# An antibody Fv against a Mycolicibacterium DUF4878 domain-containing protein

Target sequence: MLIGRSHWSALIAMAGVLVACGPSGSSEDSPEHAVQRHIAAAKAGDVSALRSGTCGALAAMMQPRSDVEVRQEFASLYQAGPDVLSVDPESPGVKRTVTGHYTNATDLEISFTVEDRDGWKICEIRRGNGIFGPLPGPFEP

Starting Fv: VH: QVQLVQSGAEVKKPGASVKVSCKAFGYSSLGPYMHWVRQAPGQGLEWVGWINLNSGKTNYAQKFQGRVTMTRDTSISTAYMELSRLRSDDTAVYYCARSYFLYFPFDIWGQGTMVTVSS VL: DIQMTQSPSSVSASVGDRVTIACRASESIGNLLNWYQQRPGKAPQLLIYAASYLESGVPSRFSGSGSGTDFTLTINSLQPEDFATYYCQQDKSDPRTFGGGTKLEIK

In silico complex, binder last:
């Protein structure tokens, strides 16, 4: 029903499906849009966008890495999804969580912590564990 | 709630091998790196190496090159560390620990497996 | 290899005290420094990552600071559950390396 509580994210293909299948980036910035931009930048190898779209611990960990290392870290991270994004209900504090879901692996998740720092930015990424599968790591050549 | 559950304690003689398992349980998870860290009694933590659970690629600390082999069986969500030609100074608790990305912290640890090497 | 040096190796303190633990890297690691807590007989647990960011569920009395080569873990107002061994660890490069540990004991 809700897409991260809205209709434009649940049914609209995110990283792993048709990109142009519905409303996209139409009005105001949101936690979902920050994640969508991040995934697009990663797939495009756009390191400037990757750095400017991140904050907090994630930005701190990226800062001492070269552009080549950053590009390689993210190059294949999102090729197999996530396919659907959902946003936490309003949570205590200033941080929001956007969860990425995989169409054919309902127990697989990726979690993005986002904050509004002059625009929504990704401050942390957590991949789950416990299910081994053929998904590339961001630091693998 | 992701958990790493390791195999039970082992007692080995010098020259033998030991294979420790680390089984992952949890809801949804995509942490591709499993690290192995050991701790001799009363001592600090020593990194042994990692395995990429997706590709099977490994990287071992030089001290263990030629004696350690890390593998995984994706069908049962289990990583393994085998240490051969054991000696008494290999007596330690062996931990598995995961990281989301290669150069990220170890956020989830197994309970440890005591390996005792004695004659 | 990047060597991590912790000091002190042990410290005795009372509940309510403020304790500071130092960690030094043999070369700059930026802010790629983690802190772990290990209670006796238990696995280590992540406390702080990227020098100053608290892991989820870690009490705010823990804090980390530093960058480059010199790092500090501070525990304000010690609680009984804080008596443990603390390790720093670098994420800059393989081999990953840990400090020698700091055992925090009740006075």
């Amino acid at each position: 029903m809700l897409i991260g509580r809205s209709h434009w994210s649940a049914l609209i293909a995110m990283a792993g499906v048709l990109v142009a299948c519905g409303p996209s980036g139409s009005s105001e910035d949101s936690p979902e849009h920050a994640v969508q931009r991040h995934i697009a930048a990663a797939k495009a190898g756009d390191v400037s966008a990757l750095r400017s779209g991140t904050c907090g611990a994630l930005a701190a960990m990226m800062q001492p890495r070269s552009d080549v290392e950053v590009r390689q870290e993210f190059a294949s991270l999102y090729q197999a999804g996530p396919d659907v994004l959902s946003v936490d209900p309003e949570s205590p504090g200033v941080k929001r969580t956007v969860t990425g879901h995989y169409t054919n692996a309902t127990d697989l998740e990726i979690s993005f912590t986002v904050e509004d720092r002059d625009g929504w930015k990704i401050c942390e990424i957590r991949r789950g564990n416990g299910i081994f599968g053929p998904l590339p790591g961001p630091f693998e050549p | 709630q992701v958990q790493l559950v390791q195999s039970g304690a082992e007692v080995k003689k010098p020259g033998a091998s030991v294979k420790v398992s680390c089984k992952a349980f949890g809801y949804s998870s995509l942490g591709p790196y499993m690290h192995w860290v050991r701790q001799a009694p009363g001592q600090g933590l020593e990194w042994v190496g990692w395995i990429n659970l997706n590709s099977g690629k490994t990287n071992y600390a030089q001290k263990f090159q030629g004696r350690v082999t890390m593998t995984r069986d994706t069908s049962i969500s289990t990583a393994y560390m085998e240490l051969s030609r054991l000696r008494s100074d290999d007596t330690a608790v062996y931990y598995c620990a995961r990281s989301y990305f290669l150069y990220f912290p170890f956020d989830i640890w197994g309970q440890g497996t005591m390996v005792t090497v004695s004659s | 290899d990047i060597q991590m040096t912790q000091s002190p190796s042990s410290v005795s303190a009372s509940v309510g005290d403020r304790v500071t633990i130092a960690c030094r890297a043999s070369e700059s690691i930026g802010n790629l420094l983690n802190w772990y807590q290990q209670r006796p007989g238990k696995a280590p647990q992540l406390l702080i990552y990227a020098a100053s960011y608290l892991e989820s569920g870690v009490p705010s009395r823990f804090s980390g600071s530093g960058s480059g080569t010199d790092f500090t873990l501070t525990i304000n107002s010690l609680q009984p559950e804080d008596f443990a061994t603390y390790y720093c660890q670098q994420d800059k490069s393989d081999p990953r390396t840990f400090g020698g540990g700091t055992k925090l004991e009740i006075k």

The target is a DUF4878 domain-containing protein from Mycolicibacterium, or possibly one domain of it. Binder residues are marked HC (heavy chain) or LC (light chain), and unmarked residues belong to the target. Numbering runs sequentially along each chain shown.

The site combines a largely hydrophobic helical surface, including A57, L58, M61 and L77, with a loop at P64 and R65 and a strand carrying E124, R126 and R127. In the starting design, CDR-H3 reaches all three regions, while the light chain lies mainly along the stretch from G56 to R65.

All structures and binding effects described here come from calculation, and none has been measured. Each trial modifies the incumbent, the best design so far, and is compared with it.

## CDR-H1, CDR-H3 and the light chain near M61

Q: What happens in trial 1, with HC S28T, HC Y100F and LC L32Y?

A: Predicted affinity falls, and the starting design remains the incumbent. Originally, HC S28 in CDR-H1 hydrogen-bonds to the target's D107 backbone and rests against L108. HC Y100 in CDR-H3 lies against R127, and LC L32 in CDR-L1 covers M61 and P64. The replacements add a methyl group, remove a hydroxyl and introduce a bulky ring, respectively. The variant cannot be placed reliably on the target, so its contacts cannot show which change matters.

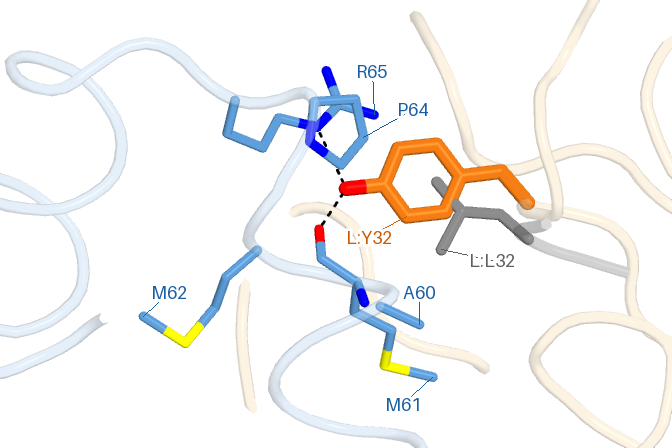
LC L32Y is shown near target A60, M61, P64 and R65, with the old side chain gray, the new one orange and target residues blue. Dashes in these pictures mark polar contacts in a single prediction; the text counts only contacts that most of the models share.

Q: How do HC L30M and HC D107E fare in trial 2?

A: The calculation is indifferent, and neither is kept. In CDR-H1, HC L30 only grazes the target, whereas methionine settles against F132 in a shifted pose. At the base of CDR-H3, HC D107 forms a salt bridge with R126, but the longer glutamate finds no lasting partner. A gain and a loss may cancel, or both may be minor.

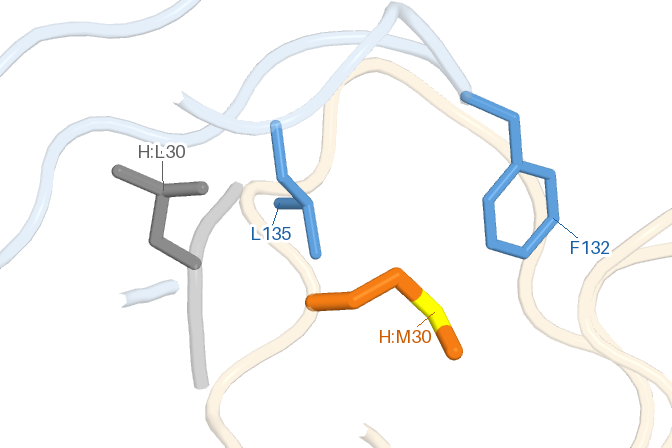
HC L30M is shown with target F132 and L135, the old binder overlaid on the new pose.

Q: What follows from HC F101Y, HC D107E and LC A50F in trial 3?

A: The combination is strongly disfavored by the calculation and is dropped. In the incumbent, HC F101 meets L77, HC D107 pairs with R126, and LC A50 in CDR-L2 just brushes M61. No dependable pose emerges for the variant. Since HC D107E also appears in the neutral trial 2, suspicion leans toward the new hydroxyl beside L77 or the new ring beside M61, though neither is tested alone.

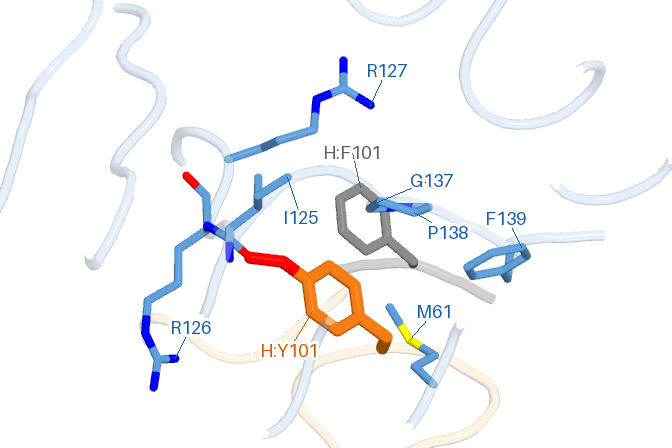
HC F101Y is shown with target residues including M61, I125, R126 and R127.

## CDR-L3, CDR-L1 and CDR-H3 along the helices

Q: Does LC D91Y alone make a difference in trial 4?

A: Predicted affinity holds roughly level, so the incumbent stays. The CDR-L3 aspartate scarcely reaches R65. With tyrosine the pose shifts, the ring lies against M61, and the residue's backbone hydrogen-bonds to R65. These added contacts bring no clear computed advantage.

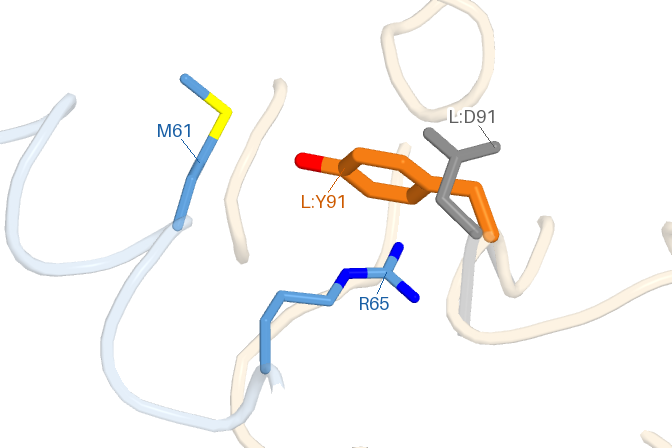
LC D91Y is shown with target M61 and R65, the old binder overlaid on the new pose.

Q: What do HC F101L and LC K92Q do in trial 5?

A: They are expected to help, and this variant becomes the incumbent. HC F101 rests on L77, while leucine, in an adjusted pose, fits against E73, F74 and L77. A branched aliphatic side chain may suit this helical surface better than a rigid ring. LC position 92 keeps its backbone hydrogen bond to R65 but sheds a positive charge near that arginine, which could ease repulsion. Either replacement, or both, may account for the gain.

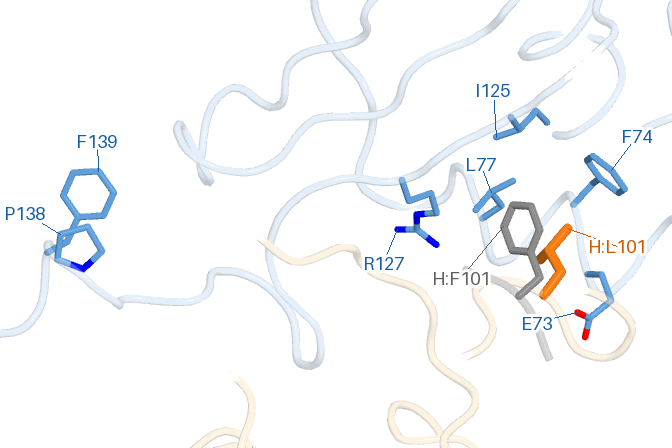
HC F101L is shown with target residues including E73, F74, L77 and I125.

Q: What is the effect of LC N31K in trial 6?

A: Predicted affinity rises, and the lysine is carried forward. LC N31 in CDR-L1 by now only skims A60, and lysine makes no persistent target contact, so local interactions do not explain the result. The pose does move, bringing HC Y100 against I110, which suggests an indirect effect.

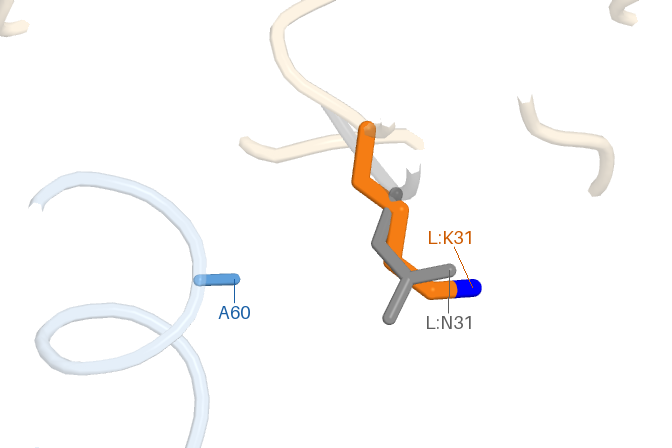
LC N31K is shown with target A60.

## CDR-H3 and its neighbors around P64 and R65

Q: How does HC Y103E fare in trial 7?

A: It is expected to hurt badly and is not kept. HC Y103 in CDR-H3 lies against R65, while the glutamate variant has no trustworthy pose. An acid might seem a natural partner for arginine, but the replacement removes a broad aromatic surface and puts negative charge near E69 and E73. Lost packing and repulsion are both plausible causes.

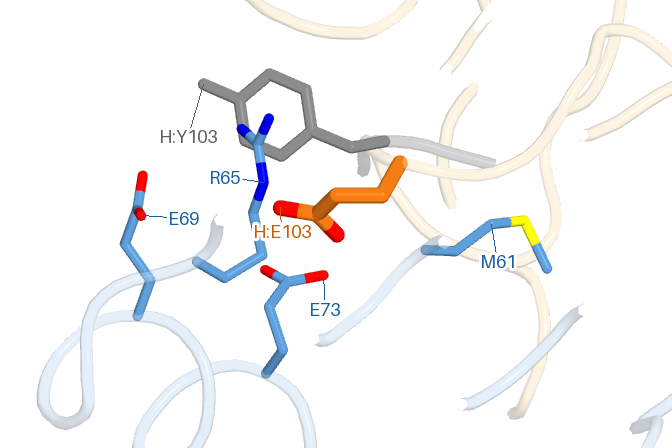
HC Y103E is shown with target M61, R65, E69 and E73, the variant overlaid on the earlier design's pose.

Q: What about HC Y100F with HC Y103D in trial 8?

A: Predicted affinity falls steeply, leaving the incumbent in place. Beforehand, HC Y100 nestles among L77, I110, I125 and R127, and HC Y103 leans on R65. The variant's placement is too uncertain to assign contacts. Trial 7 makes the acid at HC 103 the likelier cause, but losing the hydroxyl at HC 100 may also contribute.

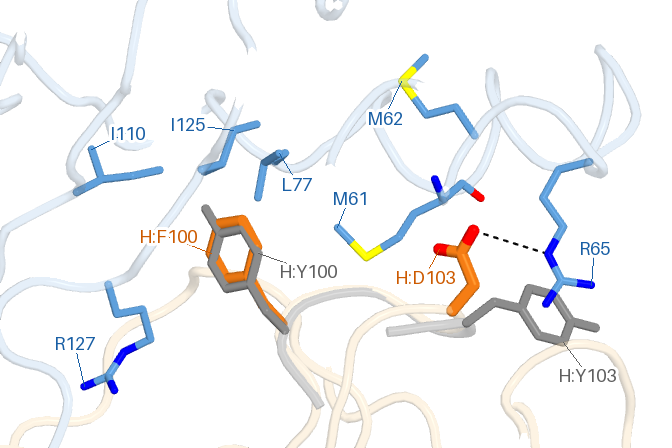
HC Y100F and HC Y103D are shown with target residues including R65, L77, I110, I125 and R127.

Q: What comes of HC G31I and LC L32E in trial 9?

A: The calculation heavily disfavors the pair, and both are discarded. HC G31 in CDR-H1 makes only glancing contact with R127, and isoleucine finds no stable partner. LC L32 sits on M61 and P64, whereas glutamate ends up faintly touching H33 and R37 in a different pose altogether. Burying a charge against methionine and proline is costly and could explain the move, although replacing a flexible glycine may matter too.

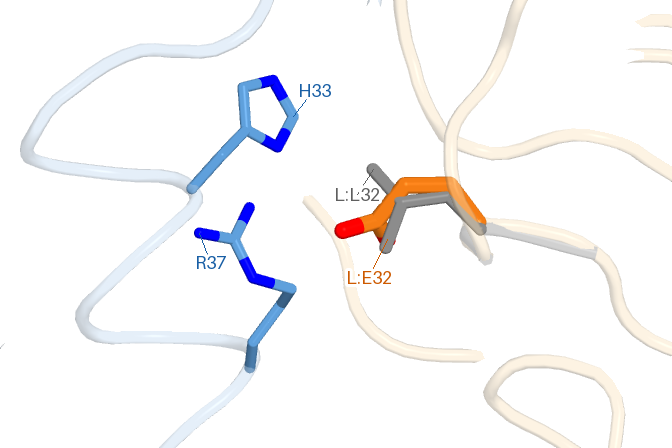
LC L32E is shown with target H33 and R37, the old binder overlaid on the new pose.

Q: How do HC Y100L, HC L102K and LC Q92L perform in trial 10?

A: Predicted affinity rises sharply, and all three enter the incumbent. Leucine at HC 100 keeps the tyrosine's hydrophobic contacts with L77 and I125 while giving up I110 and R127. Lysine at HC 102 retains the backbone hydrogen bond to E73, and now also lies along E73 and forms a salt bridge with E69. Its long, positively tipped side chain appears well suited to this acidic helix face. At LC 92, leucine trades glutamine's side-chain hydrogen bond to R65 for packing against P64, preserving the backbone bond.

The pose shifts as well: HC L30 meets the target's Y102, HC Y103 reaches E69, and HC D107 forms a salt bridge with R127. No single replacement can be given the credit.

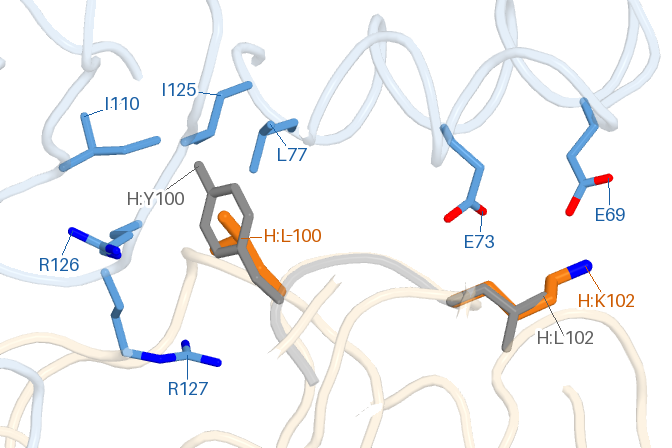
HC Y100L and HC L102K are shown with target residues including E69, E73, L77 and I125.

## The R126 and R127 strand and the surrounding rim

Q: What do HC L30F and HC D107I bring in trial 11?

A: They are expected to hurt, so the incumbent stands. HC L30 fits against Y102 and I110, with a backbone hydrogen bond to R127. In the shifted pose, phenylalanine simply rests on R127. Isoleucine at HC 107 loses the salt bridge and hardly reaches that arginine, and HC I108 loses its contact with it too. A potentially repulsive approach of HC R98 to R127 disappears, apparently without making up for these losses.

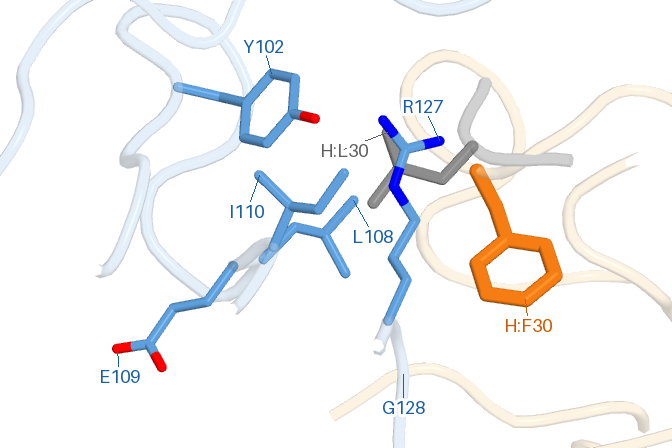
HC L30F is shown with target residues including Y102, L108, I110 and R127.

Q: Do LC K31Q and LC L54Y change the picture in trial 12?

A: Predicted affinity is essentially unchanged, and neither is adopted. Glutamine at LC 31 rests against A60, which lysine only grazes. LC position 54 in CDR-L2 bonds to R126 through its backbone, something leucine and tyrosine both manage. Elsewhere, HC L100 gains contact with R127 while LC L32 loses P64.

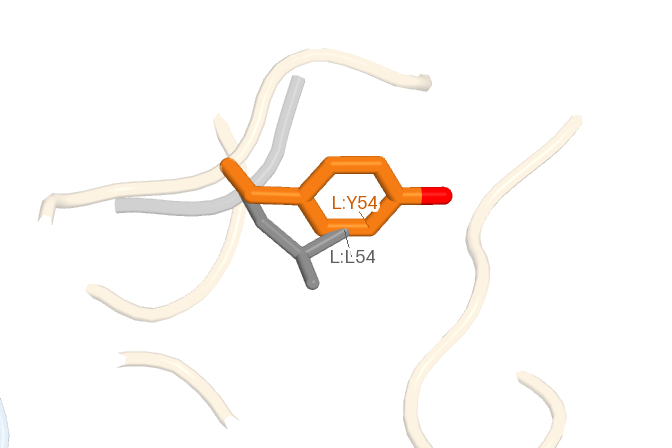
LC L54Y is shown, with no target residue close enough to be drawn.

Q: What results from HC G26N, LC S56R and LC L92M in trial 13?

A: The calculation finds little to choose between variant and incumbent, so the incumbent remains. HC position 26 in CDR-H1 stays at the fringe, near the target's D107. LC S56 in CDR-L2 hydrogen-bonds to R126 and the G130 backbone. Arginine instead bonds to the R127 backbone and lies against F132, but brings positive charge close to R126, possibly offsetting those contacts. Methionine at LC 92 reproduces leucine's interactions with P64 and R65. Meanwhile LC A50 gains M61, and HC L30 loses Y102.

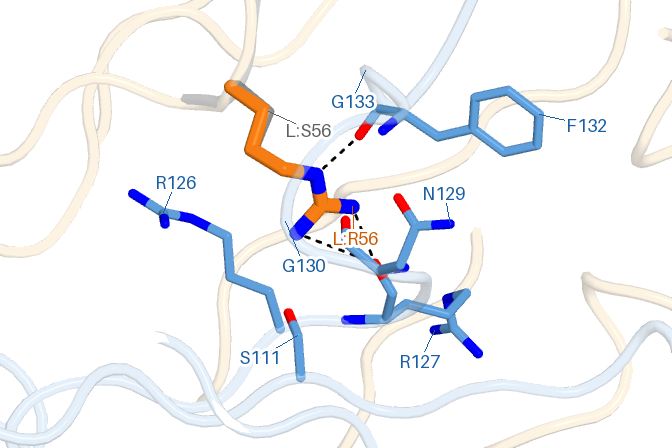
LC S56R is shown with target residues including R126, R127, G130 and F132.

Q: How do HC S29A, HC Y103I and HC D107Y fare in trial 14?

A: This set is disfavored by the calculation and is not retained. HC position 29 in CDR-H1 has only marginal contact either way. Isoleucine at HC 103 keeps R65 but loses E69, and tyrosine at HC 107 replaces the R127 salt bridge with packing. As the pose shifts, HC K102 loses its salt bridge to E69 and HC L30 its backbone bond to R127. These losses may outweigh the new contacts of HC F104 with I125 and LC Q45 with G133, and the separation of HC R98 from R127.

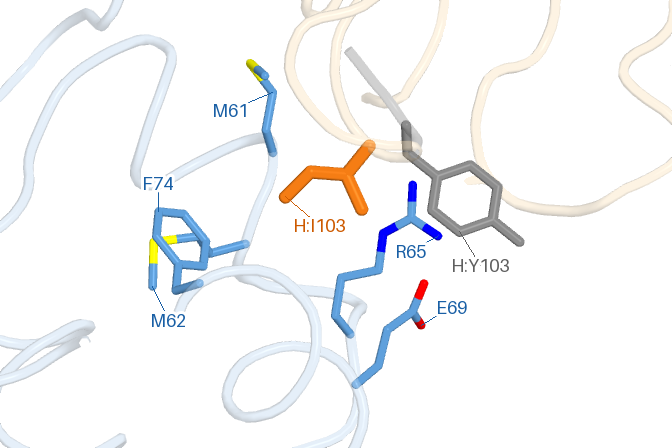
HC Y103I is shown with target M61, M62, R65, E69 and F74.

## The whole interface

The best design overall comes from trial 10, with a confidently modelled interface and a predicted affinity far above that of the start. It carries HC Y100L, HC F101L, HC L102K, LC N31K and LC K92L, the last by way of glutamine.

Final Fv: VH: QVQLVQSGAEVKKPGASVKVSCKAFGYSSLGPYMHWVRQAPGQGLEWVGWINLNSGKTNYAQKFQGRVTMTRDTSISTAYMELSRLRSDDTAVYYCARSLLKYFPFDIWGQGTMVTVSS VL: DIQMTQSPSSVSASVGDRVTIACRASESIGKLLNWYQQRPGKAPQLLIYAASYLESGVPSRFSGSGSGTDFTLTINSLQPEDFATYYCQQDLSDPRTFGGGTKLEIK

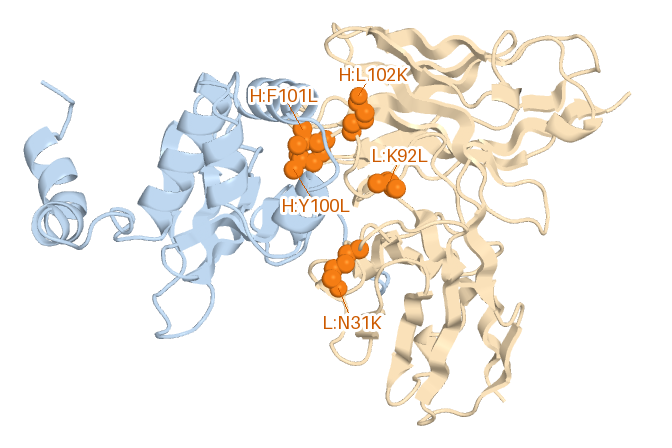
The whole final complex is shown with the target pale blue, the binder pale orange and side chains that differ from the start as orange spheres.

## What this target wants from a binder

The predictions favor a CDR-H3 that matches both the hydrophobic and the acidic parts of the helices. Leucines at HC 100 and 101 flank L77, lysine at HC 102 meets E69 and E73, and tyrosine at HC 103 lies against R65 and E69. HC F104, never varied, covers L58 and M61. Support for the leucines and the lysine comes only from combined replacements.

On the light chain, the favored design places leucines at LC 32 and 92 around P64, with the unvaried LC Y49 and LC Y53 against A57 and E124. Lysine at LC 31 is favored over asparagine despite lacking a steady contact. Along the strand, LC E55 and HC D107 supply acidic partners for R126 and R127.

The clearest thing to avoid, by these predictions, is an acid at HC 103. Combined trials also argue, less directly, against glutamate or tyrosine at LC 32, phenylalanine at HC 100, and uncharged residues at HC 107. Extra contact alone, as with tyrosine at LC 91, is not enough to raise predicted affinity.